Designing a minibinder against a flavodoxin domain-containing protein

Target, a flavodoxin domain-containing protein from Candidatus Collinsella stercoripullorum: MNDTLVVYESKYGGTVTYIDLLARSLPFDVMRLRELKRQRSLPHRTVVLASGVYAGRIAAAAALAKHADLLAGKRVLVLAVGASEPGEEVERQLREANLAPDHLDVPLFYARGAYDEGSFKLPDRIACRALRAVVRGKDPSELDPGMRALASVTGSRADWTDPRYLDPLIRALRG

Starting binder: NVFDDFSKEEKKALASLAKNSGDASEQLKAVFILAYYEMKGEKISDEEREKLEKGAKDFAKVF

In silico complex, binder last:
Amino acid sequence: MNDTLVVYESKYGGTVTYIDLLARSLPFDVMRLRELKRQRSLPHRTVVLASGVYAGRIAAAAALAKHADLLAGKRVLVLAVGASEPGEEVERQLREANLAPDHLDVPLFYARGAYDEGSFKLPDRIACRALRAVVRGKDPSELDPGMRALASVTGSRADWTDPRYLDPLIRALRG
Amino acid sequence: NVFDDFSKEEKKALASLAKNSGDASEQLKAVFILAYYEMKGEKISDEEREKLEKGAKDFAKVF
């Protein structure tokens, strides 16, 4: 049993990829987000809530409110995986959308993942294809970060995965 | 038309989702509806367009 637990949800696999990369650097236990409701208590002192970004939401971050009793007294960190280029604007938007006022001190880390239209469920694929069509030819400087990410994909796939995105999280976990 | 390279199946799926997207979030519904109007070349009021564009931007935010 390890001192760190990673609680995750991975819609299209990008989060699982980063969990596998994180395992190369330090030991931890893993649990799917849906299994938190089955727990009476957690023995771990540190919990990482990890999931992809979908429409601005980090599904695992909902545990901060929904499972506050399980997380009480623990060091909690959030890992978000998304297609947008990392930066101050993206991180600010994610914090504002996903961290309630009493959780503003929860560290949030962002790792750029992958985009693969062929792997998407039909509604997501149609929406992403449609948005990419609508933004075609527009000036990238006029687009919000998510739209810019969609506009930047050539063909149907892109993979921005880079283990170095985990360096800040690894430092936080080791410190 | 920016949708000319969509397959017949994709155009049909977009039309179907714009009409009835089931349990989709309001943001995702806005994407389908806006895209369908663009695909058909149909005019919509400035008020409705603004609402749909806001929903689509919110869906794509930090995607």

All structures and outcomes here were computed, not measured, and real binding may differ.

1. The first mutant of the binder was F6Y + F59M. F6, in a loop, had rested against target R129, while F59, in helix 3, had contacted target Y54, A55, A127 and L131. Predicted affinity was essentially unchanged, so the starting design remained the current lead. Y6 reached both target I126 and R129, but M59 only grazed target A55. Gains at one site may have offset losses at the other.

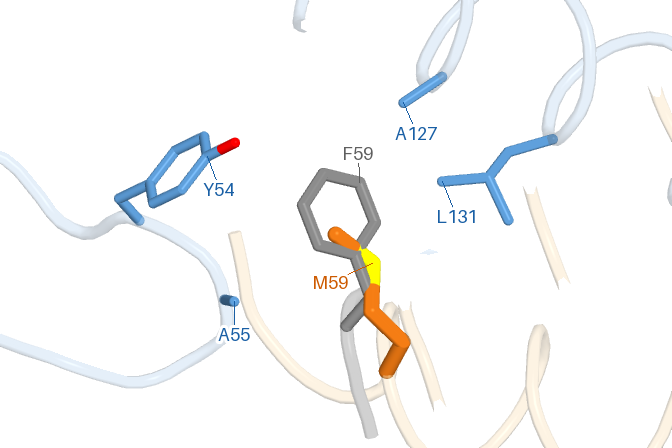
F59M beside target Y54, A55, A127 and L131, with the old side chain in gray, the new one in orange and target residues in blue. Throughout, dashed lines are the polar contacts of just the one model drawn; the discussion ignores those that don't recur across predictions.

2. V2P + V62N altered the loops at both ends of the binder. V2 had touched target A133, and V62 had sat among target V53, V90, Q93 and L94. The mutant was level with the current lead by the score and was not kept. P2 still touched target A133, while N62 lay against target Y54 and hydrogen-bonded to the backbone of target A55. That polar contact perhaps made up for the lost hydrophobic packing.

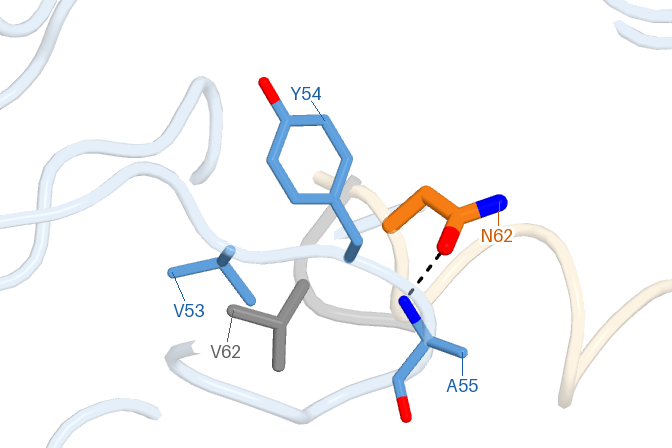
V62N near target V53, Y54 and A55, with the old binder superimposed on the new pose.

3. A35L enlarged a helix 2 residue that had only brushed target A130. The mutation was expected to reduce affinity sharply. L35 contacted target A130 and L131, but binder F3 and A13 lost their hold on target A130 and I126, respectively. The larger side chain probably acted as a wedge against the target helix, disturbing the fit of its neighbors.

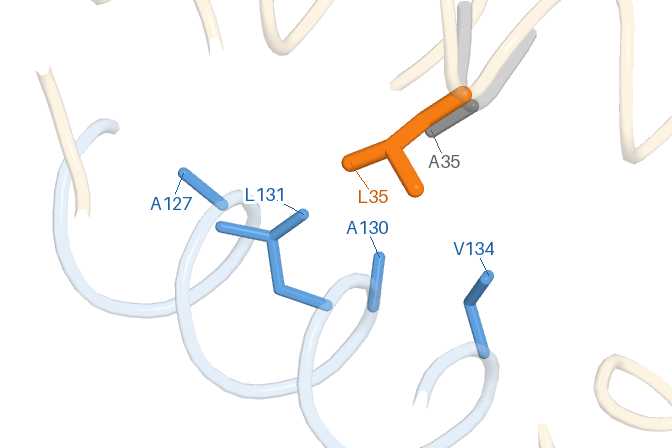
A35L with target A127, A130, L131 and V134.

4. Next came F32W + F63L. F32, in helix 2, had lain on target P123, I126 and A127. The terminal F63 had contacted target Y115, C128 and L150 and made a backbone hydrogen bond with target A83. Predicted affinity held steady, and the current lead stayed. W32 left target I126 but hydrogen-bonded to the backbone of target P123. L63 met target G146 and L150, and its backbone bonded to both target A83 and S84. In this pairing, a nonaromatic hydrophobic residue seemed adequate at the terminus.

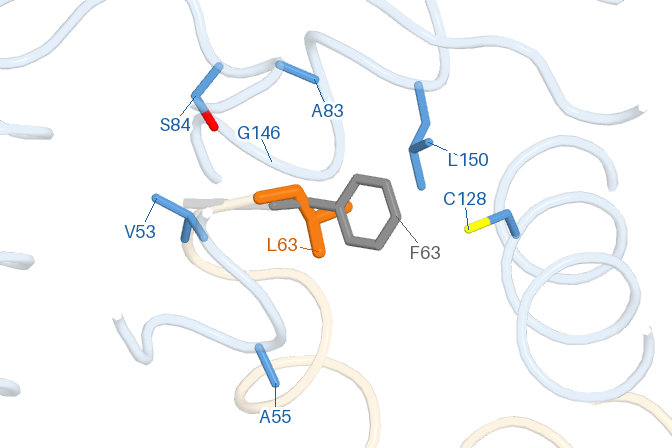
F63L among target V53, A55, A83, S84, C128, G146 and L150.

5. A13P replaced a helix 1 alanine that had rested on target I126. The mutant was inferior by the score. P13 touched target L122 instead, binder E10 and L14 both left target I126, and E10 lost its salt bridge to target R129. Proline lacks the backbone hydrogen that a helix uses for bonding, so it may have distorted or repositioned helix 1.

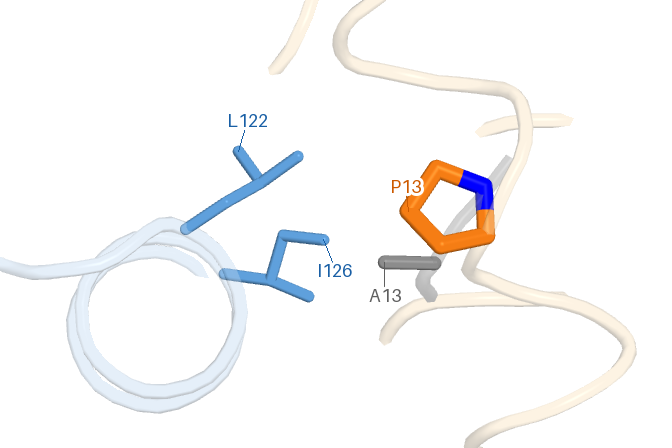
A13P near target L122 and I126, with the old binder superimposed on the new pose.

6. In L28M, the original helix 2 leucine had been in light contact with target Y54, P123, D124 and A127. No real change in affinity was expected, and the mutation was set aside. M28 settled more closely on target P123, D124 and A127, while binder F59 lost target Y54. Either flexible hydrophobic side chain apparently suited this site.

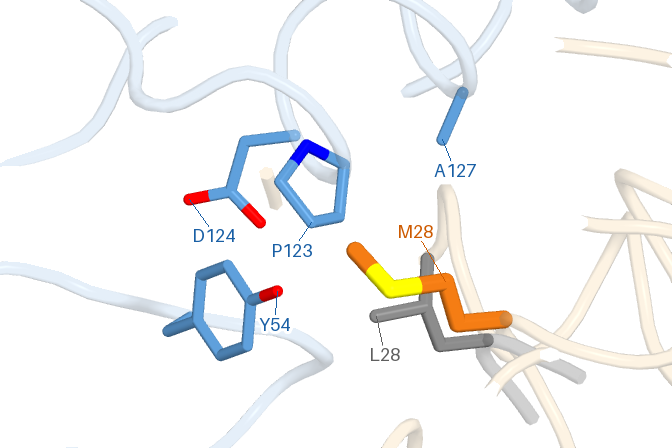
L28M with target Y54, P123, D124 and A127.

7. F6V removed the ring that had lain against target R129. Predicted affinity was much lower. V6 still touched target R129, so the contacts alone did not explain the drop. An aromatic face can stack against arginine in a way that valine cannot, which would fit the earlier tolerance of tyrosine.

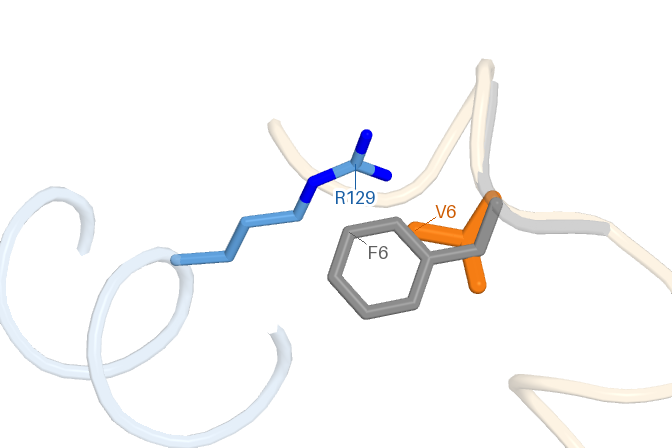
F6V beside target R129, with the old binder superimposed on the new pose.

8. A56S + D58A changed helix 3, where A56 had skimmed target L131 and M147 and D58 had skimmed target A55. The pair was expected to enhance affinity, and this mutant became the current lead. S56 only grazed target L131, and A58 had no stable contact. Nearby, binder A60 gained target L131 and a backbone hydrogen bond with target M147, and binder K61 reached target D144, although a few other contacts lapsed. The benefit was probably indirect, through reseating of the binder's tail, and neither mutation could be credited alone.

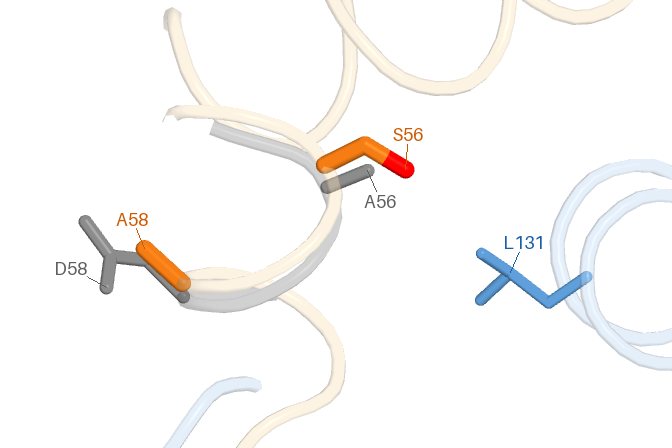
A56S + D58A with target L131.

9. L17W, made like the following mutants on the new current lead, replaced a helix 1 leucine that had contacted target P123 and I126. It proved far inferior by the score. W17 kept both partners and added target L122, but binder A13 lost target I126 and the contacts of helix 3 shifted. The bulky indole likely pushed the binder out of its preferred seat.

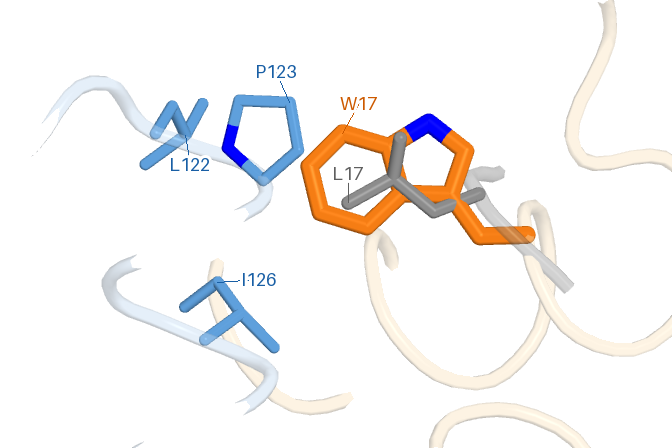
L17W against target L122, P123 and I126.

10. F63H returned to the terminal residue, which in the current lead touched target L150 and bonded through its backbone to target A83 and S84. Predicted affinity was far lower. H63 retained only the bond to target A83, and the salt bridge from binder K57 to target D144 also disappeared. Since leucine had been tolerated, the polarity of histidine was the likelier problem in this largely nonpolar site.

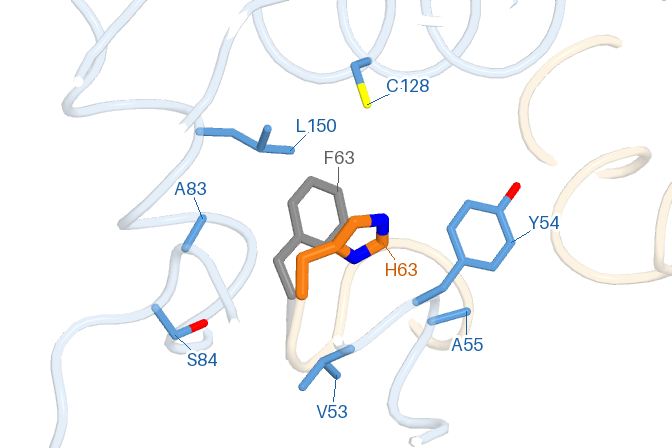
F63H among target V53, Y54, A55, A83, S84, C128 and L150.

11. F6A cut the side chain that had rested on target R129 down to a methyl group. A large reduction in affinity was expected. A6 scarcely reached target R129, which binder V2 and F3 now contacted, and binder A13 and L17 slipped off target I126. Together with the valine and tyrosine mutants, this suggested that a large ring at position 6 helped hold the region in place.

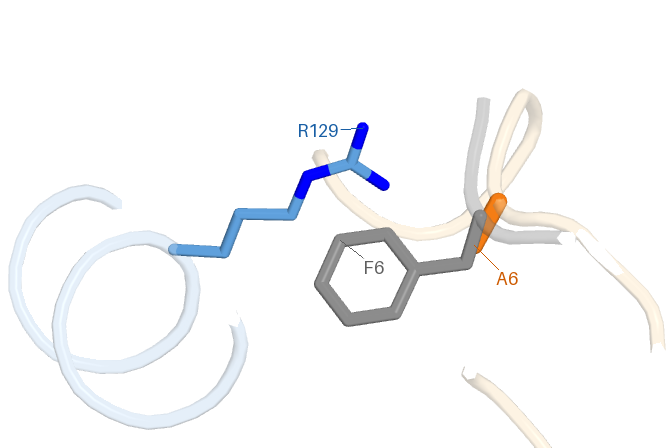
F6A beside target R129, with the old binder superimposed on the new pose.

12. L14I + K57R combined conservative mutations. L14, in helix 1, had touched target I126, and K57, in helix 3, had formed a salt bridge with target D144. The mutant tied with the current lead by the score and was not adopted. I14 met target I126 only lightly, while R57 kept the salt bridge. Preserving hydrophobicity at one site and positive charge at the other was apparently enough.

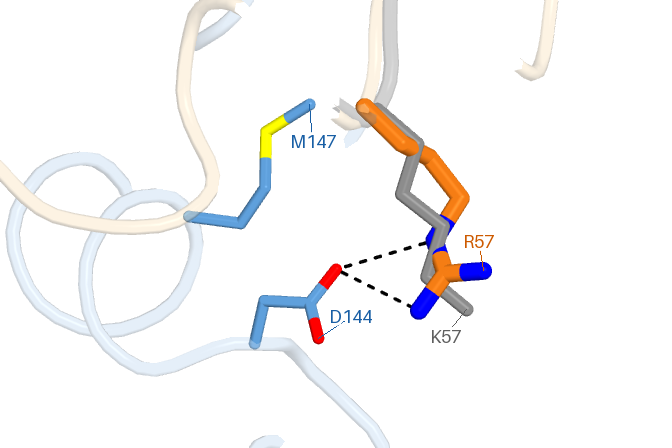
K57R near target D144 and M147.

13. A13L + L17E changed one face of helix 1, where A13 had contacted target L122 and I126, and L17 had contacted target P123 and I126. Predicted affinity came out much lower. L13 kept its partners, but E17 made no lasting contact with the target. A carboxylate was plausibly a poor match for this hydrophobic patch, though the pair alone could not show which mutation mattered.

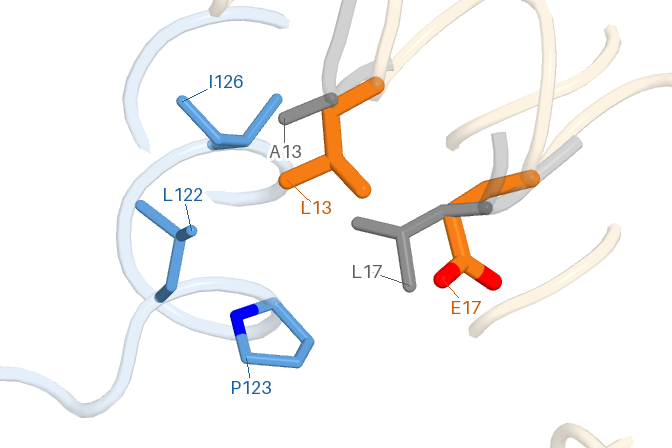
A13L + L17E with target L122, P123 and I126.

14. A13L was then tested alone, again replacing the alanine on target L122 and I126. It was expected to reduce affinity, though less than the pair had, which implicated L17E in the additional loss. L13 touched the same target residues, while binder K57 and A60 lost target D144 and L131, respectively. Extra bulk may have tilted the binder. With proline also disfavored, a small, helix-friendly residue seemed to fit best.

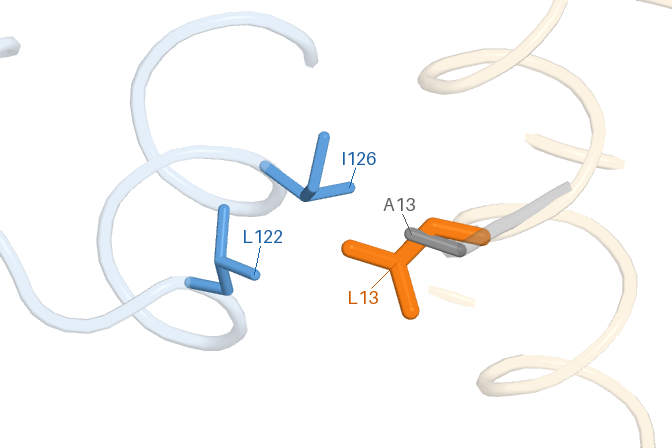
A13L against target L122 and I126.

15. In E10Q + L14K, both original helix 1 residues had contacted target I126, and E10 had also formed a salt bridge with target R129. The mutant was greatly inferior by the score. Its placement on the target was too uncertain for contacts to be assigned. Removing the charge that paired with arginine, or placing a charge on a hydrophobic surface, could each have contributed.

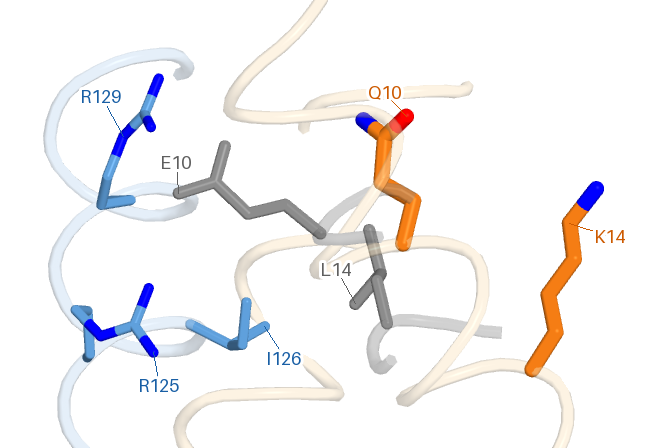
E10Q + L14K near target R125, I126 and R129, with the mutant superimposed on the earlier design's pose.

16. A35W + F63Y enlarged two residues. A35 had lightly touched target A130, and F63 had contacted target L150 and bonded to target A83 and S84. A steep reduction in affinity was expected, and no reliable binding arrangement emerged. Crowding by tryptophan would agree with A35L, and an unwelcome polar hydroxyl would agree with F63H, but the effects could not be separated.

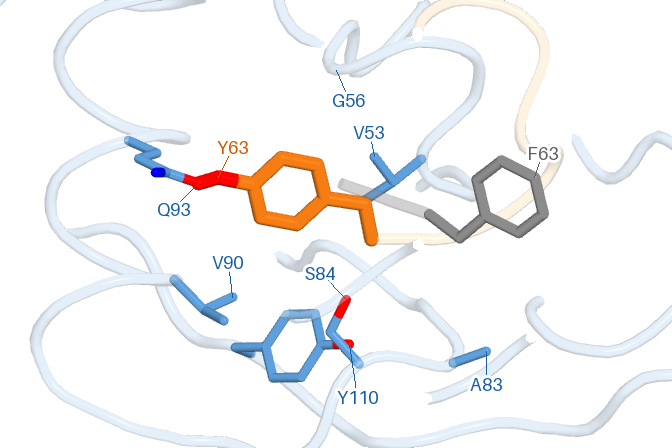
F63Y with target V53, G56, A83, S84, V90, Q93 and Y110.

17. F32L shrank the helix 2 residue that had covered target P123, I126 and A127. Predicted affinity was higher, and the mutant became the current lead. L32 kept target I126 and A127, while binder L28 closed onto target P123 and binder L17 gained target L122. The smaller side chain probably let its neighbors fit more snugly. Tryptophan had been neutral alongside F63L, so a ring seemed tolerable here but unnecessary.

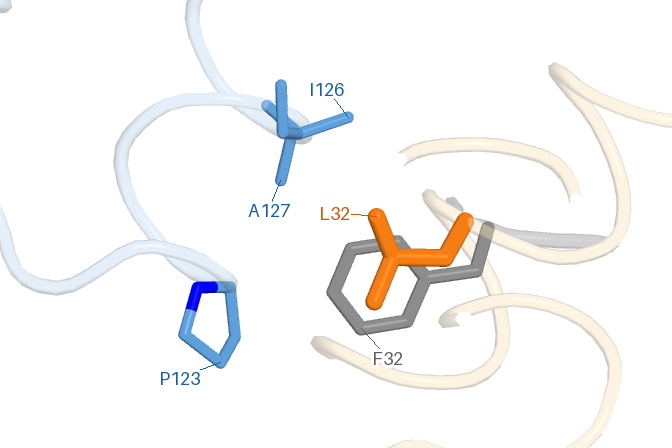
F32L with target P123, I126 and A127.

The best design overall carried F32L + A56S + D58A. It was far superior to the start by the score, and its interface was predicted with confidence.

Final binder: NVFDDFSKEEKKALASLAKNSGDASEQLKAVLILAYYEMKGEKISDEEREKLEKGSKAFAKVF

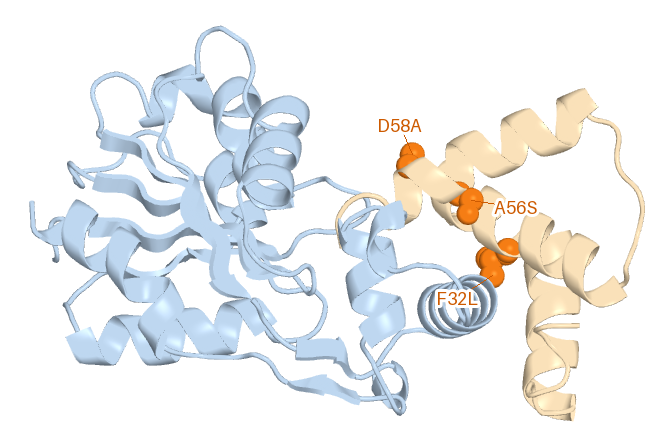
The whole final complex, with the target in pale blue, the binder in pale orange and the side chains that differ from the start as orange spheres.

For this target, the predictions favored a close, mostly hydrophobic fit along the helix running from target L122 to A133. On the binder, that meant an aromatic ring at 6 against target R129, alanine at 13 and 35, and medium-sized hydrophobic side chains at 14, 17, 28 and 32. Binder V31 also lay on this helix but was never varied. Salt bridges joined binder D5, E10 and K57 to target R136, R129 and D144, respectively, though none was tested in isolation.

At the binder's other end, the predictions favored S56 and A58 together, and a nonpolar residue at 63 near target L150, with the tail's backbone bonding to target G56, A83, S84, G146 and M147. Binder F59 and V62 added packing, although each could be replaced in a double mutant. The predictions weighed against small residues at 6, proline at 13, added bulk at 13, 17 or 35, histidine at 63, and probably charge on the hydrophobic face of helix 1. Extra contacts from a larger side chain did not in themselves raise predicted affinity.